# Reshaping a minibinder for a DUF3823 protein

An isoleucine sits in a loop of our target, a DUF3823 domain-containing protein from Bacteroidales, offering a greasy foothold among positively charged neighbors. Facing it is an 88-residue minibinder. Every verdict on binding here comes from a prediction about the interface, and the structures are likewise computed, not measured.

Target: MKRLYYIFGLSALLLSSCNYFEYDNYEAPNSGLEGTVVDRKTNESLQAEAANSYKVEYYELSWEEAGHANTQSRFFWGKADGTFLNTKIFAGKYRITLKEGAFYAPEPEVVYLKENRLTRLDYSVIPYARVNIDEITLTGSKQNNLEIKYTIEDTEKEVNTEGLDEGLYTLSEAQVFISSKSPNVGVNNSETKYTIRAKKEFERGDYEPGVPFQVVEKNVRNLDPGKYWVRIGVRTANPQKRYNFSTIKEIVVPAQTVEK

Starting binder: MRKLKVNVIDLDEEDDEIDPKDAKLSYDEKKNRFSVELPSGKVATFKLSDDLDDDEPTLTVVFDEDGKARAGIDGGGPPDDDITVVDD

Structure prediction before any mutation:
Amino acid sequence: MKRLYYIFGLSALLLSSCNYFEYDNYEAPNSGLEGTVVDRKTNESLQAEAANSYKVEYYELSWEEAGHANTQSRFFWGKADGTFLNTKIFAGKYRITLKEGAFYAPEPEVVYLKENRLTRLDYSVIPYARVNIDEITLTGSKQNNLEIKYTIEDTEKEVNTEGLDEGLYTLSEAQVFISSKSPNVGVNNSETKYTIRAKKEFERGDYEPGVPFQVVEKNVRNLDPGKYWVRIGVRTANPQKRYNFSTIKEIVVPAQTVEK
Amino acid sequence: MRKLKVNVIDLDEEDDEIDPKDAKLSYDEKKNRFSVELPSGKVATFKLSDDLDDDEPTLTVVFDEDGKARAGIDGGGPPDDDITVVDD
């Protein structure tokens, strides 16, 4: 209903029925939306890419219900840890839709956003795939080689595949991402010298649907001493080429004494 | 013109980093093809992609245990669709 915060205009204050003019000025949007996207099976927070993770789309319904043509949908990005937060939304009735993540889109939700409040809306989704680091071991006489054990699980048997693009549920590849520069490791932040060594490609016959399987990756070798952040991305043949990620693991490659 | 740093890796070797001086590196400007030949006789030939942000990009070429090769450029993400690798 209201434009509540205006700067001045005693005549405007006199023309209103009371409370209308307390925000006749441009009030910044002061409502918000927060929540977490979790894996339906594990109840763990979705791990995503740091940039362009997934869209939280919001579409205002109040304007449309008042008989006006609605404006366009708006969106903001979720975070790499599966949480999302936007504190700059006008109060109103909204349809909220998750889009373009590495998960089957849940049904849209209708929510009422109240002034000066964060409304929480959590989602339980089926990701396109799952991956977990089981163990990272330093090996070799110099303790500068990685043995990375990780487990992949496809989700084909958790969804009705009738009418779906086969690429959504067919595993395509797994990739080790590693960086010595930032914990925000992923597609856009990794060290090619090490990451390129550790890619696995899959075809449909390489795994049994619904059965988790372990990969043992030994090709990340000869690391320089220092701290590294590691996570695994697994990707189906989905059209956006989105990865499902493990959590990030930190490792330290020890300094070596080298006599020249 | 940019300088190209090259890492050469052979996963069949325990000490897998090959000194680039021990490999035969060549670039055919007309075909935009970069070639790497290892002392073992393994050869990888591929076209370079052009989307580079750095003044001194780093190219990494990996010969895998199946006799295939992959290549990637530092800062360009994983080597997927950006670099054509041809196994000889």

That isoleucine is I196, initially covered by the binder's T60, V62 and R70. Nearby, the binder's D16 and E17 form salt bridges with a basic patch made of K193, R197 and R221. Throughout, residues numbered above 88 belong to the target, and the rest to the binder. Each mutant is built on and compared with the working design, the best so far.

## What does E14Q/A71T do?

Predicted affinity is lower with E14Q/A71T, so the starting design stays. Loop residue E14 only grazes the target's N222, as strand residue A71 does I196. The mutant cannot be placed reliably, and those faint contacts do not explain why.

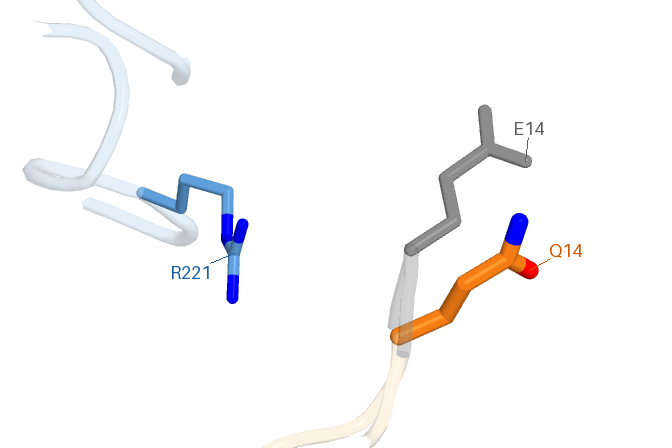
E14Q is shown with the target's R221, with the old side chain in gray, the new one in orange and the target residue in blue. These views use one predicted model apiece and draw its polar contacts as dashes; only those that persist from model to model count as bonds in the text.

## How does V62A fare?

V62A is predicted to be helpful and becomes the working design. Both valine and alanine at this strand position rest against the target's I196. Elsewhere, L11 gains contact with R197, while T60 loosens from I196 and D74 from T192. The smaller side chain may let the sheet settle more comfortably over the isoleucine.

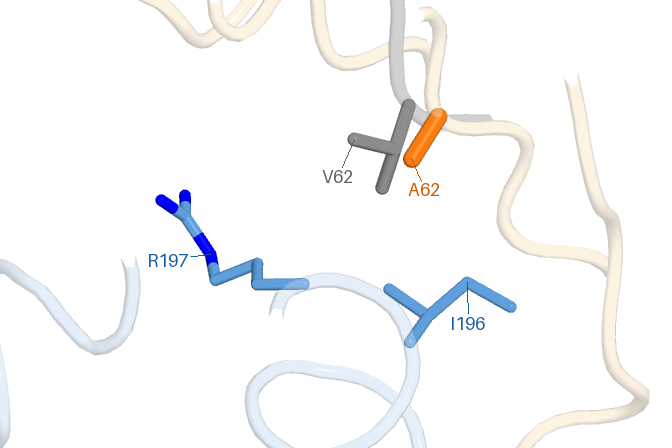
V62A is shown with the target's I196 and R197.

## What about T60Q/R70D/G76T?

T60Q/R70D/G76T is predicted to diminish binding and is dropped. On the binder's sheet, Q60 leans on the target's T192 and K193, while D70 trades arginine's hydrogen bonds to the I196 and R197 backbone for salt bridges with R197 and K199. Loop position 76 stays marginal. Meanwhile D16 and E17 lose their bridges to R197, so the acids may be competing for one partner.

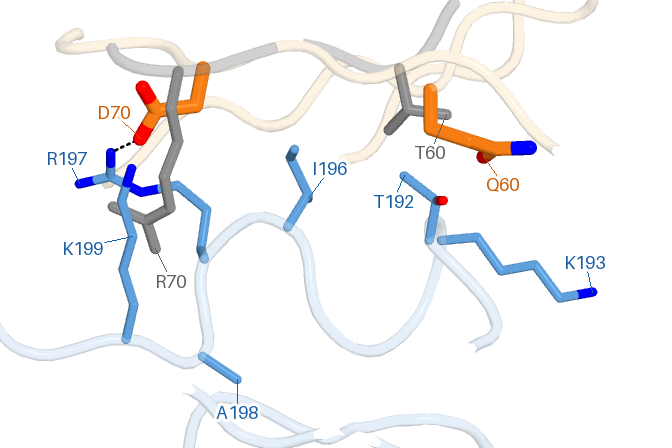
R70D and T60Q appear with the target's T192, K193, I196, R197 and K199.

## Where does D16F/T60G/I73L/D74E lead?

By the model, D16F/T60G/I73L/D74E is far less likely to bind, and no dependable complex emerges. Phenylalanine cannot reproduce D16's salt bridges with the target's R197 and R221, and glycine may weaken the strand at position 60. Positions 60, 73 and 74 all border T192 as well, so the blame cannot be assigned.

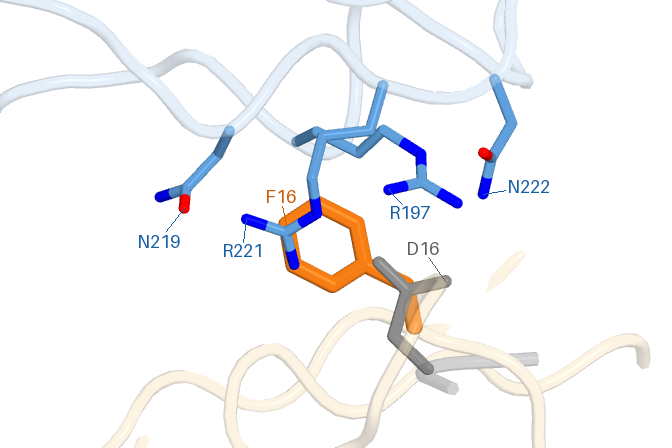
D16F is laid onto the earlier design's pose, beside the target's R197, N219, R221 and N222.

## Does I9L/D16E make a difference?

I9L/D16E is predicted to be harmful and is set aside. Strand residue I9 lies against the target's R197, whereas leucine only skims K193 and I196. Glutamate keeps D16's charge but loses its salt bridges. The binder shifts, and T60 gains a hydrogen bond to T192: even conservative swaps can rearrange an interface.

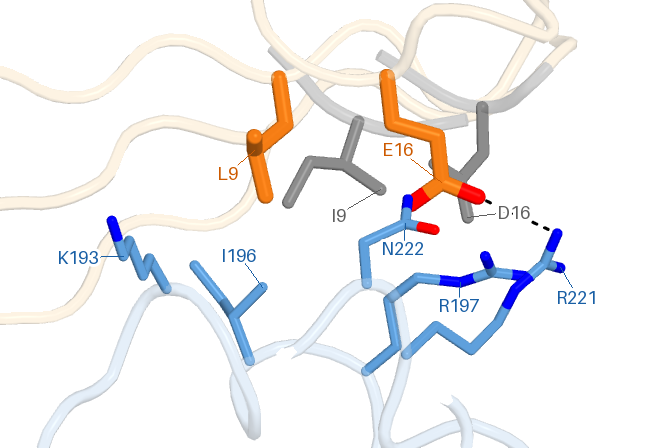
D16E and I9L appear with the target's K193, I196, R197, R221 and N222.

## What comes of D16K/T45I/A71V/G76A?

D16K/T45I/A71V/G76A has lower predicted affinity, leaving the working design unchanged. Lysine forfeits D16's bridges to the target's R197 and R221, which may repel it, and the binder shifts. Position 45 stays off the interface, while 71 and 76 remain at its fringe.

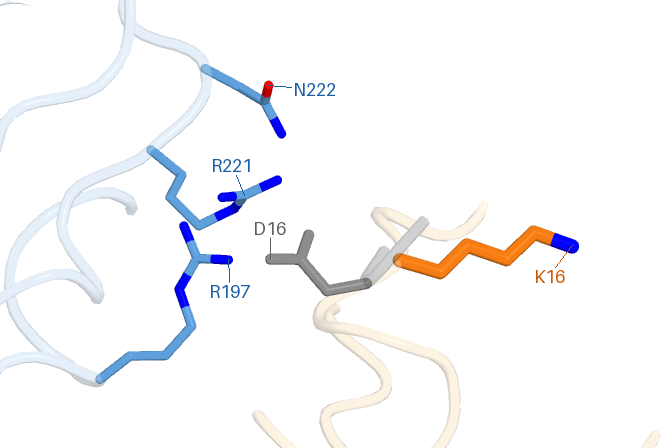
D16K is shown with the target's R197, R221 and N222.

## How does I9L/D16E/R70D turn out?

I9L/D16E/R70D is predicted to boost binding, and all three mutations are kept. L9 and E16 touch the target only lightly, and D70 stays against I196 without arginine's hydrogen bonds. The binder moves, bringing N7 against K193 and forming hydrogen bonds from T60 to T192 and from the D15 backbone to N222.

Only R70D separates this mutant from the rejected I9L/D16E, so it tips the balance here. Yet it also belongs to the rejected T60Q/R70D/G76T. Perhaps aspartate suits the shifted arrangement in particular.

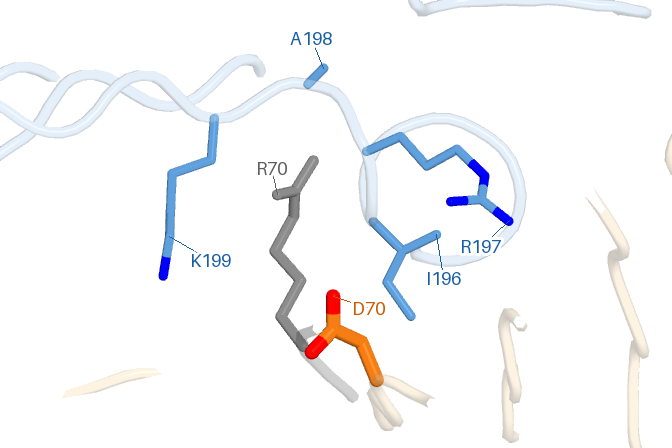
R70D is shown with the target's I196, R197, A198 and K199.

## What happens with L9I/E16D/A62V/P79A?

L9I/E16D/A62V/P79A is predicted to be very damaging. I9 and D16 recover their original contacts, V62 still meets the target's I196, and loop position 79 loses its faint touch on Q240 and K241. The binder shifts again, giving up those new contacts from N7, D15 and T60. Restored salt bridges apparently do not guarantee a better interface.

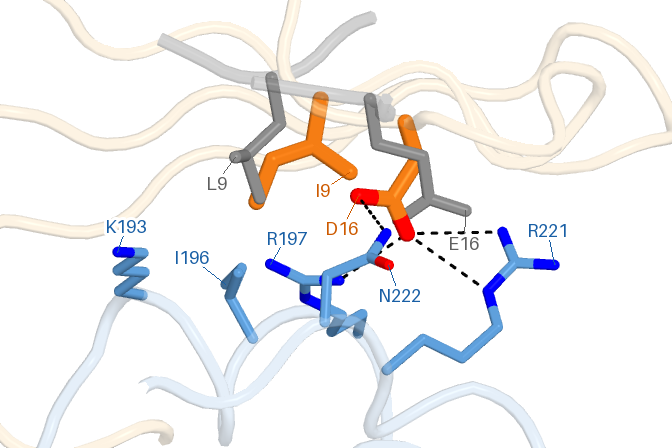
E16D and L9I appear with the target's K193, I196, R197, R221 and N222.

## What is the effect of E13A/G76A?

Predicted affinity is higher for E13A/G76A, which joins the working design. Neither loop position changes its contacts: 13 has no lasting partner, and 76 brushes the target's V187. D15 gains a salt bridge with K142, which may contribute, but neither mutation can be credited alone.

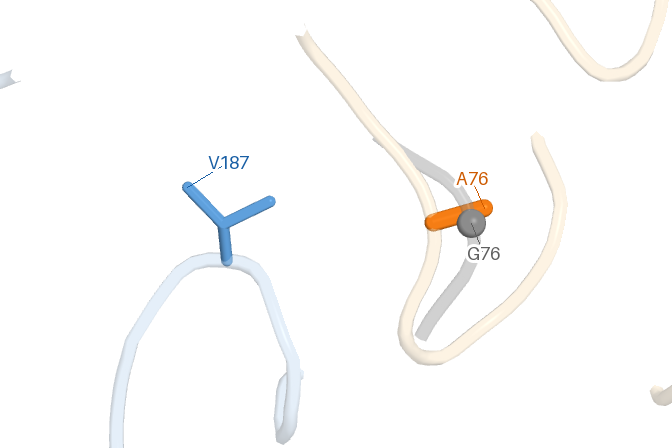
G76A is shown with the target's V187.

## How about N7D/L9Y/T58V/P78A?

With N7D/L9Y/T58V/P78A, predicted affinity is far lower and the binder's placement becomes uncertain. In the working design, strand residues N7 and L9 press against the target's K193, P78 nestles against K241 and Y243, and T58 has no regular partner. Disturbing both patches at once may be too much.

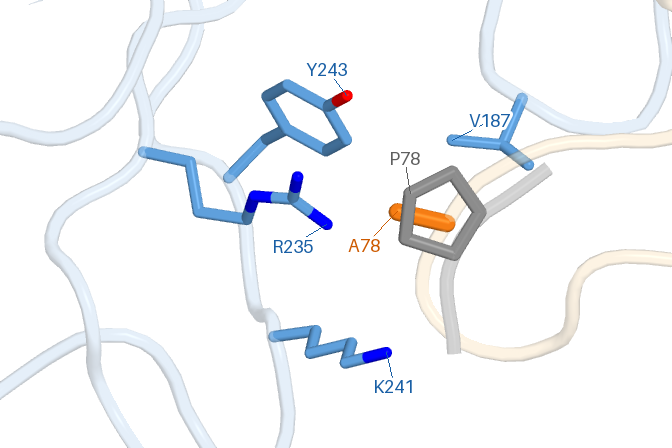
P78A is shown with the target's V187, R235, K241 and Y243.

## What does D74R change?

D74R alone is predicted to diminish binding sharply, leaving no trustworthy complex. In the working design, this loop aspartate lies against the target's E191 and hydrogen-bonds to both the backbone and side chain of T192. Arginine is longer, positive and a donor where aspartate is an acceptor, so it probably cannot fill that role.

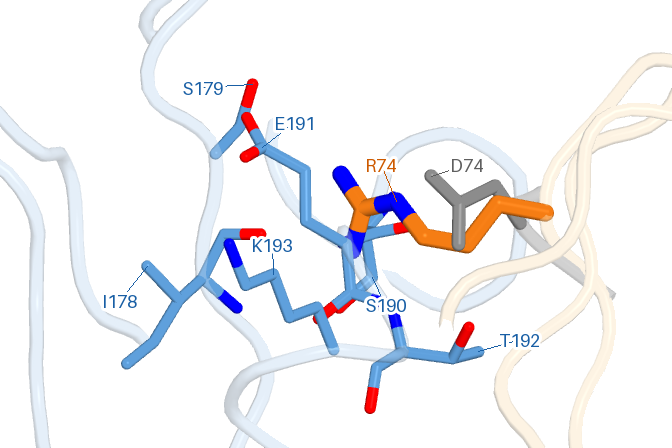
D74R is laid onto the earlier design's pose, near the target's S190, E191, T192 and K193.

## And N7H?

N7H is predicted to be very harmful. Histidine lies against the target's K193 just as asparagine does, but T60 loses its hydrogen bond to T192 while the I73 backbone gains one. The ring may nudge the sheet out of position, though such modest changes hardly explain so large a drop.

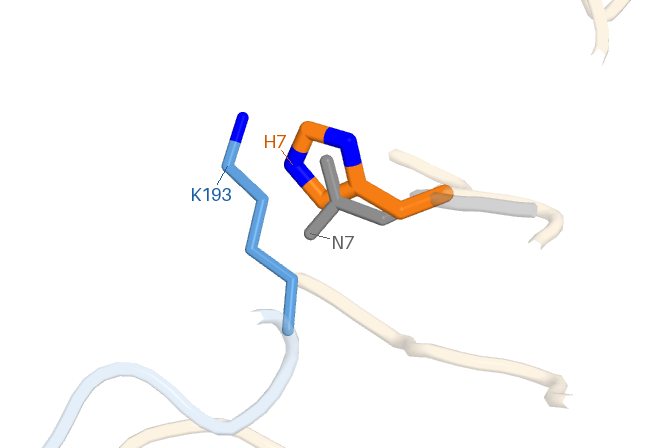
N7H is shown with the target's K193.

## Where does L4F/V43A/D82P/V85A land?

L4F/V43A/D82P/V85A is predicted to be advantageous and is carried forward. None of these positions, 4 and 82 in loops or 43 and 85 in strands, holds a contact with the target before or after. A backbone hydrogen bond appears between A76 and the target's V187, suggesting an indirect effect through the binder's shape.

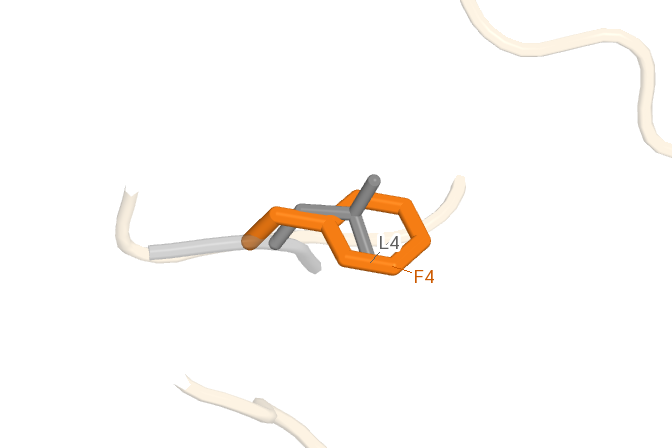
L4F is shown with no target residue close enough to draw.

## What follows from D10W/E17Q/G72S?

The model finds D10W/E17Q/G72S much less likely to bind, so it is discarded. Q17 loses glutamate's salt bridge with the target's K193, and W10 loses a glancing contact with R197. Strand residue S72 presses on T192 and I196 more fully than glycine does. It may act as a wedge, since backbone hydrogen bonds from F63 to R197 and G75 to S190 vanish, along with E16's bridge to R221.

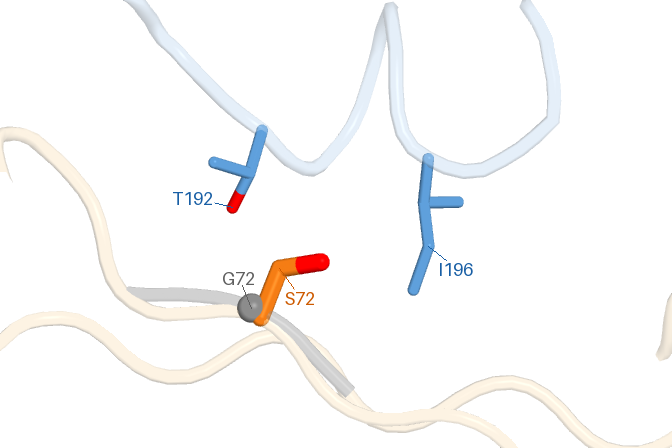
G72S is shown with the target's T192 and I196.

## What does this target want?

The best design carries L4F/I9L/E13A/D16E/V43A/V62A/R70D/G76A/D82P/V85A. Its predicted affinity is far higher than the starting binder's, and its interface is modelled with confidence.

Final binder: MRKFKVNVLDLDAEDEEIDPKDAKLSYDEKKNRFSVELPSGKAATFKLSDDLDDDEPTLTVAFDEDGKADAGIDGAGPPDDPITAVDD

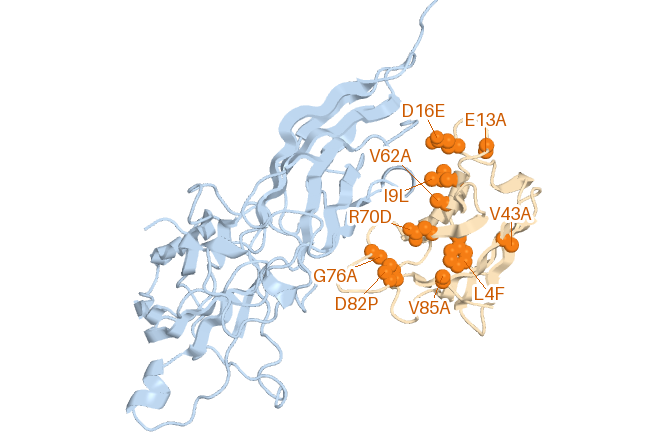
The whole final complex shows the target in pale blue and the binder in pale orange, with side chains that differ from the start as orange spheres.

The predictions favor compact side chains around the target's I196: alanine at binder position 62, a threonine at 60 that also hydrogen-bonds to T192, and aspartate at 70 when accompanied by L9 and E16. They also favor keeping D74 on T192, with small residues at 75 and 76 bonding backbone to backbone with S190 and V187, and P78 against Y243.

At the target's basic patch, the preferred design sets N7 and acidic E17 against K193, L11 against R197, and acidic E16 against R221. The clearest things to avoid are arginine at 74 and histidine at 7. Removing the negative charge at 16 or 17, or enlarging G72, also looks unfavorable, though that evidence comes only from combined mutations.